One methionine, set in a helix of the sulfurtransferase complex subunit TusC from Aliidiomarina, meets both a strand and a helix of the 83-residue minibinder studied here. All structures and binding outcomes below come from computation, and none has been measured.

Target: MITFIFSERPNHPTARHGLDMLLMAISLEQDASALYVGDGVWQLVEPVDGLDPLKKVALLNDVFDFENIFTTEASLINAGLSPKHLHLRVPVRVLSALEVDALINQNSRHTIHFGVDPHHLAGSS

Starting binder: GPPNVRIYFSEDSVRIYVRLSEDPDDEEVFDAPLVDEFFGIDAKEILKDLGVDPEEHPELARLIKKFGIMLYEEYLEEEEENQ

In silico complex, binder last:
């Protein structure tokens, strides 16, 4: 499985590029998951007005029936989003820290991250 | 186990980590400017230059090639609009 990780705000170029690559993978019938963390959770929220560079996020659910759309409670809280009153573009499953670890380290053959790389060769062991 | 290939896209660059064995410290790292590495080039050659065997990762090779073509086409469109 290829896991796509989105950590940038909607107006950052990697947000749209990452969505486009995810849609390419799904169109090629590849086994994929999408994990939205940090500022990436804003990619799941419809803007109030103006241009919407990420309106195609809705196609994940509406056209492709893609259900592997994940985030974390910590990411939502840090963004100032309430899990109780959350209105998202698509259904999203909130993962625990253990479920994120399993997604990345047990279920992912590859990961593709649209966001800044933390250096952790020594720190992840 | 841990992922075999980990890719990080920033605005102007890409970083790729390729795991070479079961040893987590046995990993190859590549950094490149995004436009130079993805413009219209065969994904198999790109992955080979990055140390990724495209025969072991055919899905990843197809995806990177398709994405690289898209980025190059966007670059050309932006250049035309700015003239």
């Amino acid at each position: 499985m290829i896991t796509f990780i989105f950590s940038e705000r909607p107006n950052h170029p990697t947000a749209r590029h990452g969505l486009d690559m995810l849609l390419m993978a799904i169109s090629l019938e590849q086994d994929a998951s999408a994990l939205y963390v940090g500022d990436g959770v804003w990619q799941l929220v419809e803007p109030v007005d103006g241009l919407d560079p990420l309106k195609k996020v809705a196609l994940l659910n509406d056209v492709f029936d893609f259900e592997n759309i994940f985030t974390t409670e910590a990411s939502l809280i840090n963004a100032g989003l309430s899990p109780k009153h959350l209105h998202l573009r698509v259904p999203v499953r909130v993962l625990s820290a253990l479920e994120v670890d399993a997604l990345i380290n047990q279920n992912s053959r590859h990961t593709i991250h649209f966001g800044v790389d933390p250096h952790h060769l020594a720190g992840s062991s | 186990g841990p992922p075999n290939v980990r890719i990080y896209f920033s605005e102007d660059s890409v970083r790729i980590y390729v795991r070479l064995s079961e040893d987590p410290d046995d990993e190859e790292v590549f950094d490149a400017p995004l436009v130079d590495e993805f413009f219209g080039i065969d994904a198999k050659e790109i992955l080979k230059d990055l140390g990724v065997d495209p025969e072991e990762h055919p899905e990843l090779a197809r995806l990177i090639k398709k994405f690289g073509i898209m980025l190059y086409e966007e670059y050309l469109e932006e250049e035309e609009e700015n003239q």

That methionine is the target's M21. With the target's F4, M24, A25, I112 and F114, it forms a nonpolar surface that receives the binder's F9, L63 and F67. The binder's first strand also pairs through its backbone with the target strand containing T111 and H113. Each trial makes replacements in the parent, the best design so far.

## Trial 1: N4T

Next to the starting design, the N4T variant is predicted to bind the target better. In the binder's first strand, N4 makes a backbone hydrogen bond with target R109, whereas T4 rests against that arginine. Binder E11 also moves from target P13 to H12 and T14. Threonine favors strands more than asparagine does, which may explain the gain. This variant becomes the parent.

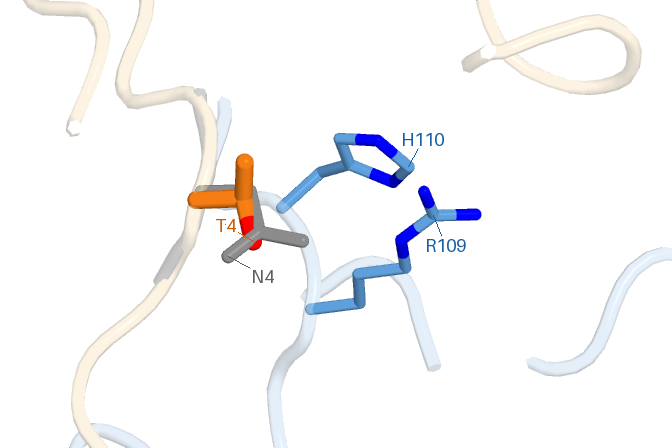
N4T beside target R109 and H110, with the old side chain in gray, the new one in orange and target residues in blue. In every panel, a dashed line is a polar contact in that particular model; some don't hold up in repeat predictions, and the text doesn't count them.

## Trial 2: E59D

E59D yields a binder predicted to be about equivalent to the parent, which is kept. In the binder's second helix, either residue touches target Q30 and hydrogen-bonds to it through the backbone. Shortening the side chain probably matters little to such a bond.

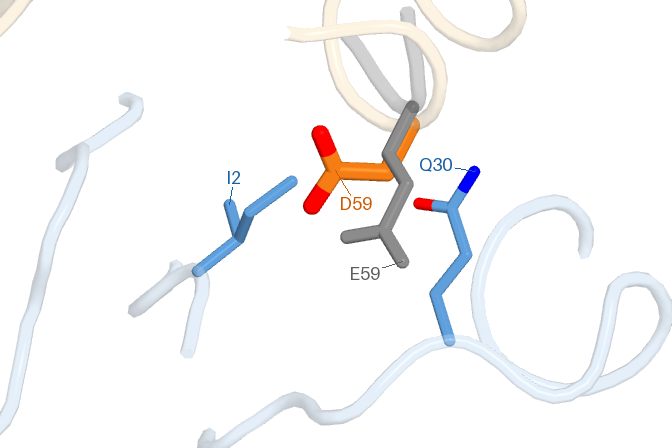
E59D with target I2 and Q30.

## Trial 3: I7L/Y8W/E11L

Modeled together, I7L/Y8W/E11L appear to impair binding. L7 preserves the strand pairing and the contact with target I112. W8 retains the tyrosine's contacts with target H113 and P118, adds V116 and D117, and hydrogen-bonds to the V116 backbone. In the following loop, L11 adds target P13. These extra contacts do not explain the decline, and no single replacement can be blamed. The parent stays.

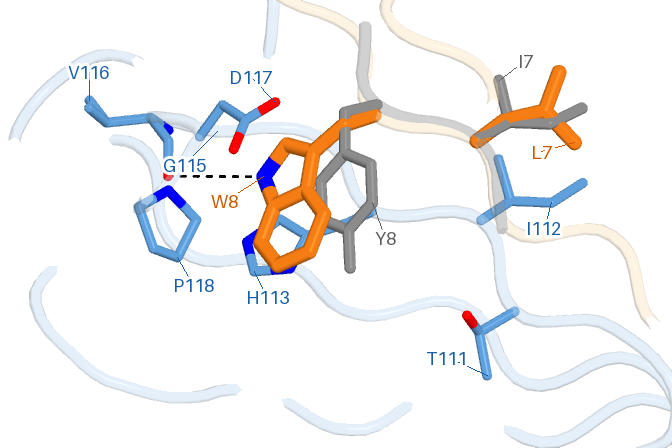
Y8W and I7L along target T111, I112, H113 and G115 through P118.

## Trial 4: E74L

In the E74L variant, the computed association is weaker than in the parent. E74, in the binder's second helix, forms a salt bridge with target R16 and a hydrogen bond with H17. Leucine can make neither and only grazes those residues. This polar patch seems to reward a polar partner, and E74 is retained.

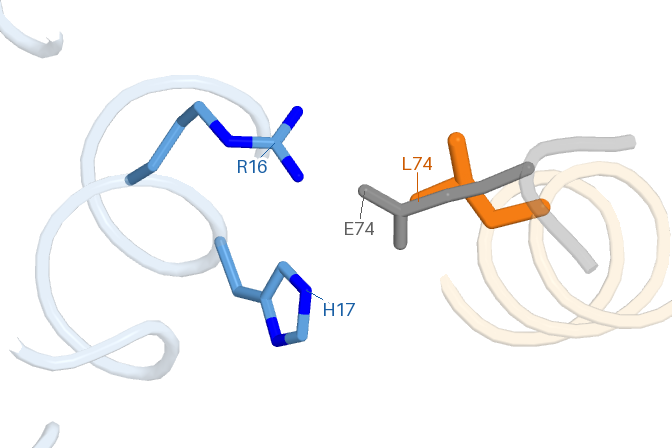
E74L opposite target R16 and H17.

## Trial 5: V29E

Given V29E, the variant is expected to roughly equal the parent. Position 29 lies in the binder's third strand, where neither valine nor glutamate keeps in contact with the target. The new charge apparently has nothing to act on, and it is not adopted.

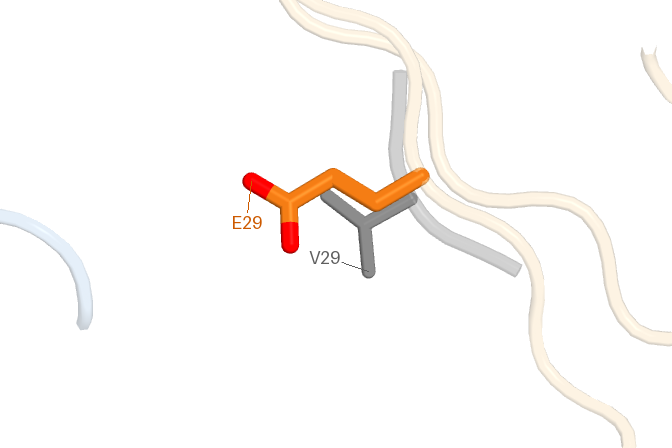
V29E, with no target residue near enough to draw.

## Trial 6: P2L

When P2L is introduced, predicted binding holds about steady. P2, near the binder's amino terminus, has no lasting target contact, while L2 makes a backbone hydrogen bond to target R109. Elsewhere, binder R15 reaches target H120 and binder K66 leaves target L28. These small exchanges may cancel, and the parent is unchanged.

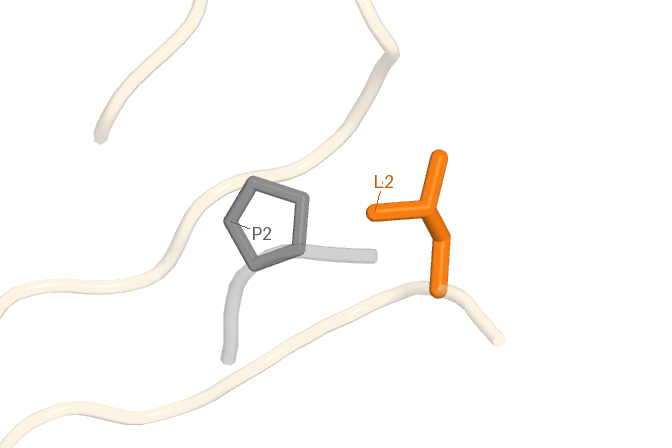
P2L, with the old binder laid onto the new pose and no target residue near enough to draw.

## Trial 7: F9W

Next to the parent, the F9W variant is predicted to bind far worse. F9, in the first strand, lies against target M21, I112 and F114, with its backbone paired to H113 and G115. W9 sits instead by target P13, T14 and H17. The strand slides, so that binder I7 takes over M21 and F114 and binder V5 pairs with H113. The larger ring may fit poorly, although the contacts alone do not establish why the cost is so high. F9 stays.

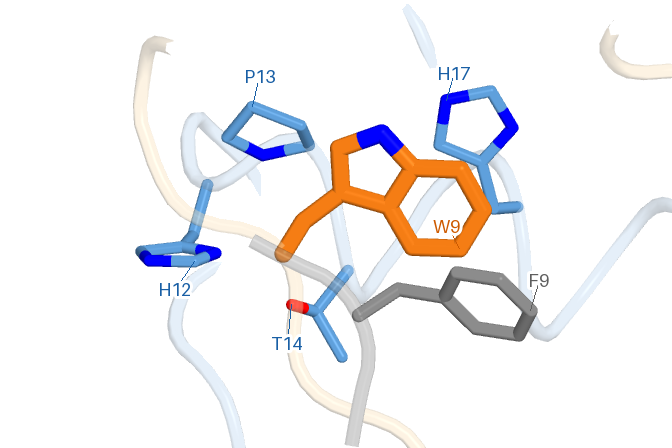
F9W near target H12, P13, T14 and H17, with the old binder laid onto the new pose.

## Trial 8: L63E

L63E yields a far looser binder in the prediction, with no reliable placement on the target. L63 projects from the second helix into the patch formed by target F4, M21, M24 and A25. Glutamate would probably have to shed its water there without finding a compensating charge. The leucine is kept.

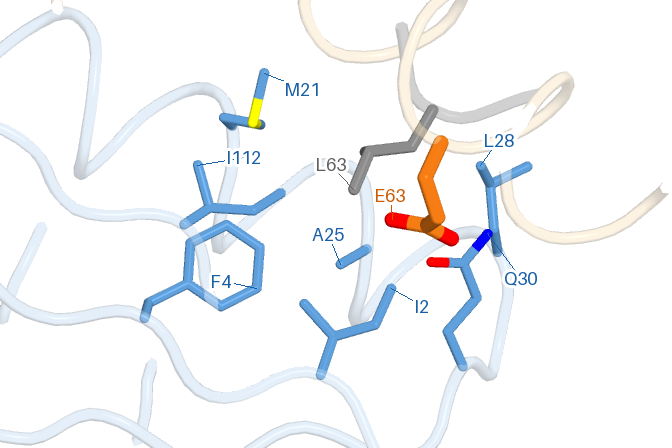
L63E, laid onto the earlier design's pose, among target I2, F4, M21, A25, L28, Q30 and I112.

## Trial 9: P3D/R6A/E74L

As modeled, P3D/R6A/E74L greatly impairs binding. The pose shifts: D3 pairs its backbone with target R109 and T111, where proline made little contact, and A6 meets target P118, where arginine had only brushed T111. L74 lies against target H17 and D20, lacking the glutamate's salt bridge and hydrogen bond. E74L is unfavorable alone, but the further loss cannot be divided among the replacements. The variant is set aside.

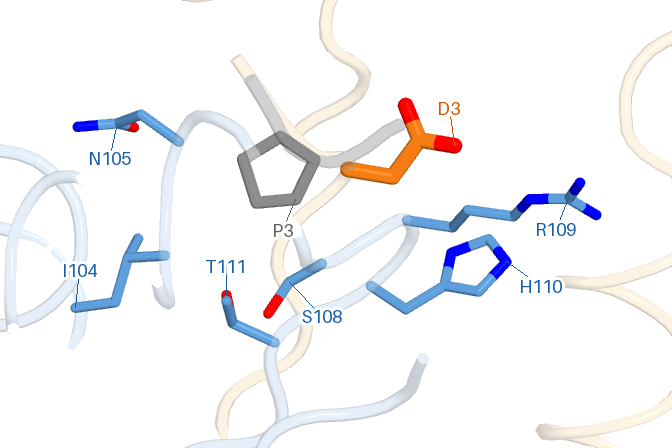
P3D with target I104, N105 and S108 through T111.

## Trial 10: K65E

In the K65E variant, the predicted association is about as strong as in the parent. Although position 65 belongs to the helix that carries L63, neither lysine nor glutamate there engages the target steadily. That probably explains why the charge reversal is tolerated. The parent stays.

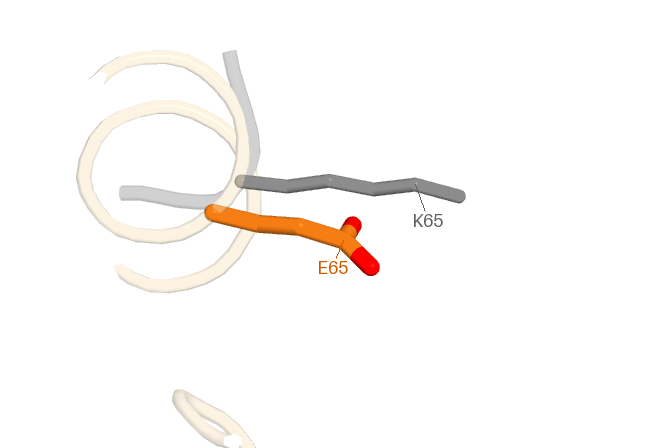
K65E, with no target residue close enough to show.

## Trial 11: T4G/M70K/E74K

Given T4G/M70K/E74K, the variant is expected to fall far short of the parent, and no dependable pose emerges. Glycine removes the side chain beside target R109 and may loosen the strand. K70 replaces a methionine lying against target D20 and M24, while K74 puts a positive charge where glutamate paired with target R16. Any of these could contribute, and none is carried forward.

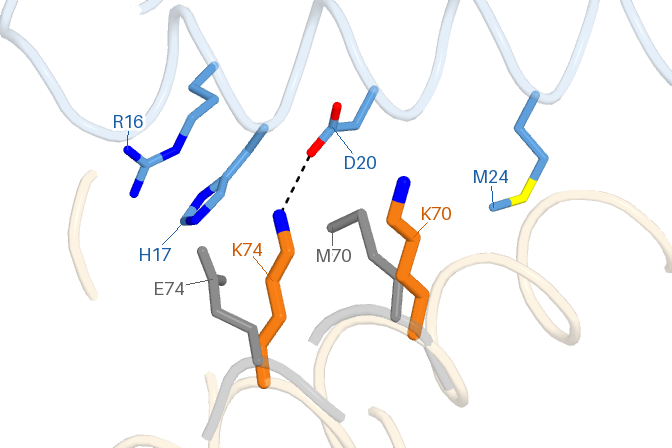
M70K and E74K with target R16, H17, D20 and M24.

## Trial 12: P3V/V5I/E74R

When P3V/V5I/E74R is introduced, predicted binding improves, and the pose shifts. V3 offers the backbone amide hydrogen that proline lacks, pairs with target R109 and T111, and touches H110. I5 pairs with target T111 and H113 and rests against I112, whereas V5 lay by H110. Binder P2 now nestles against the target, and binder F9 leaves target M21.

R74 exchanges the salt bridge to target R16 for one to D20, despite the like charge of target K56 nearby. Strand-favoring side chains and the new charge pairing may suit this pose, but their contributions are not separated. A similar slide accompanies F9W, so sliding alone is no guarantee of improvement. This variant becomes the parent.

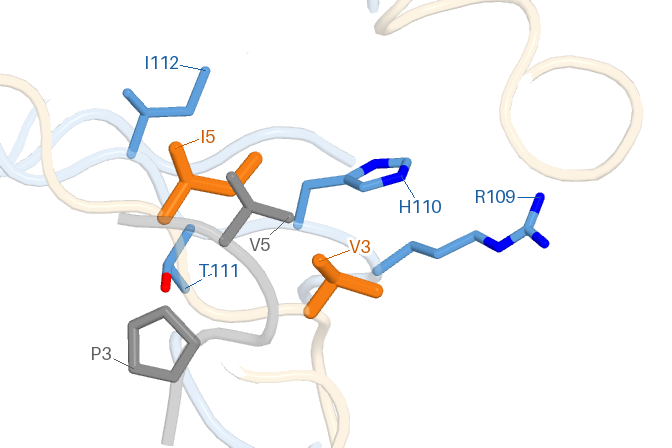
V5I and P3V along target R109 through I112, with the old binder laid onto the new pose.

## Trial 13: T4L/I5A/R62E

Next to the new parent, the T4L/I5A/R62E variant is predicted to bind far worse. L4 makes fuller contact with target T111 than threonine does. A5 keeps the strand pairing and still touches target I112, and E62, like the arginine, meets target L28. Binder P2, however, loses much of its contact. Alanine fills less space and favors strands less than isoleucine, a possible cause that this trial does not isolate. The parent is kept.

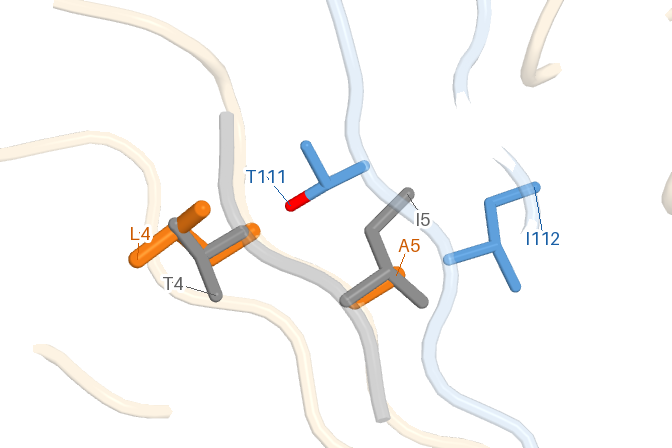
I5A and T4L beside target T111 and I112.

## Trial 14: E11N

E11N yields a binder predicted to be much looser. In the parent's pose, the loop residue E11 lies against target P13 and forms a salt bridge with R16. The shorter, neutral asparagine loses the bridge and scarcely reaches P13. Binder R74 now sits near target R16, and binder P2 loses contacts. E11 may therefore both anchor the loop and offset the charge of R16, and it stays.

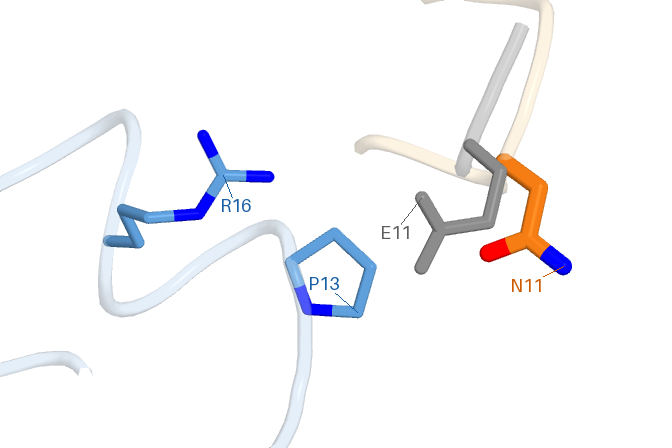
E11N near target P13 and R16.

## Trial 15: R6S/F67L/R74K

In the model, R6S/F67L/R74K appears to impair binding. Position 6 makes only glancing contact with either side chain. In the second helix, F67 spans target H17, D20 and M21, while L67 reaches only M21. K74 lacks the salt bridge to target D20 and lies near the like charge of R16. Both losses are plausible causes, but neither is tested alone. The parent stands.

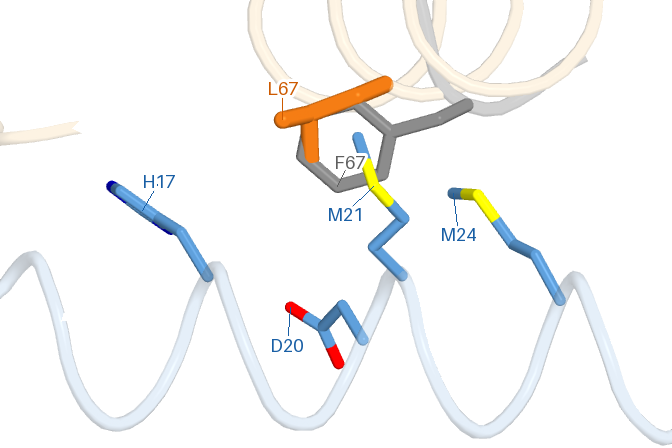
F67L facing target H17, D20, M21 and M24.

## Trial 16: L63A

In the L63A variant, the computed association is far weaker, and the binder finds no trustworthy pose. Alanine is nonpolar but probably too short to fill the space among target F4, M21, M24 and A25. Together with L63E, this suggests that the position needs both bulk and nonpolar character. L63 is retained.

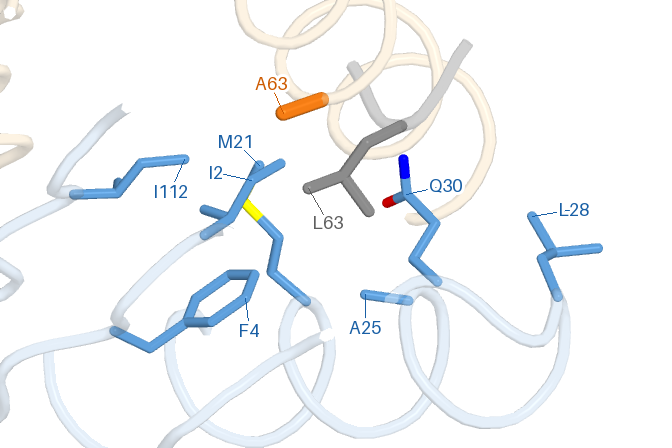
L63A, laid onto the earlier design's pose, with target I2, F4, M21, A25, L28, Q30 and I112.

## Trial 17: Y17N

Given Y17N, the variant is expected to fall well below the parent. From the binder's second strand, Y17 hydrogen-bonds to target D117 and lies against D117 and H119. Asparagine keeps none of these contacts, presumably for lack of reach, and binder P2 again loses part of its footing. The replacement is not adopted.

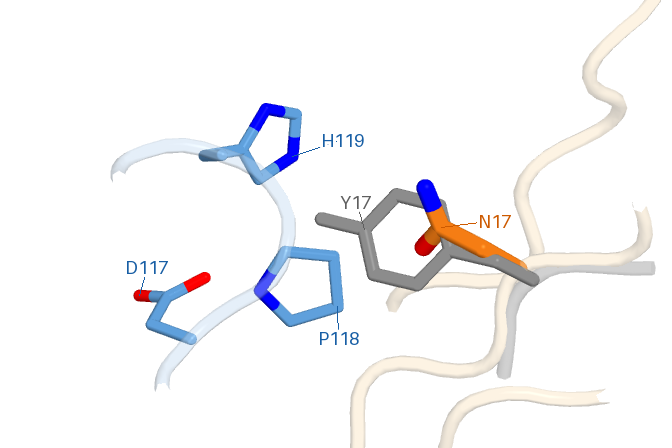
Y17N with target D117, P118 and H119.

## The resulting design

The best design overall is that of trial 12, carrying P3V/N4T/V5I/E74R. It is predicted to bind far better than the starting design, with a confidently modeled interface.

Final binder: GPVTIRIYFSEDSVRIYVRLSEDPDDEEVFDAPLVDEFFGIDAKEILKDLGVDPEEHPELARLIKKFGIMLYERYLEEEEENQ

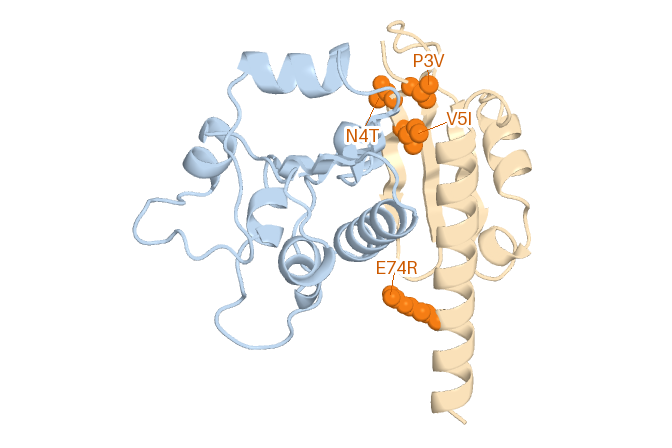
The whole final complex, with the target in pale blue, the binder in pale orange and side chains that differ from the start as orange spheres.

## What the target asks of a binder

The predictions favor a binder strand paired with the target backbone from R109 to H113. In the best design, the β-branched V3, I5 and I7 supply this pairing and cover target H110, I112, F114 and M21, with binder P2 tucked in at the end. Phenylalanine is preferred to tryptophan at binder position 9, at least in the earlier pose.

On the binder's helix, the predictions favor a bulky nonpolar residue at position 63, where leucine meets target F4, M21, M24 and A25. Binder F67 and M70 extend this surface, though neither is tested alone.

Around this core, they favor long polar side chains with matching partners: binder E11 for target R16, binder Y17 for target D117 and, in the final pose, binder R74 for target D20. Binder positions 29, 59 and 65 tolerate the changes tried. The replacements to avoid are those that shrink or charge position 63, put asparagine at 11 or 17, or leave position 74 without a charge partner.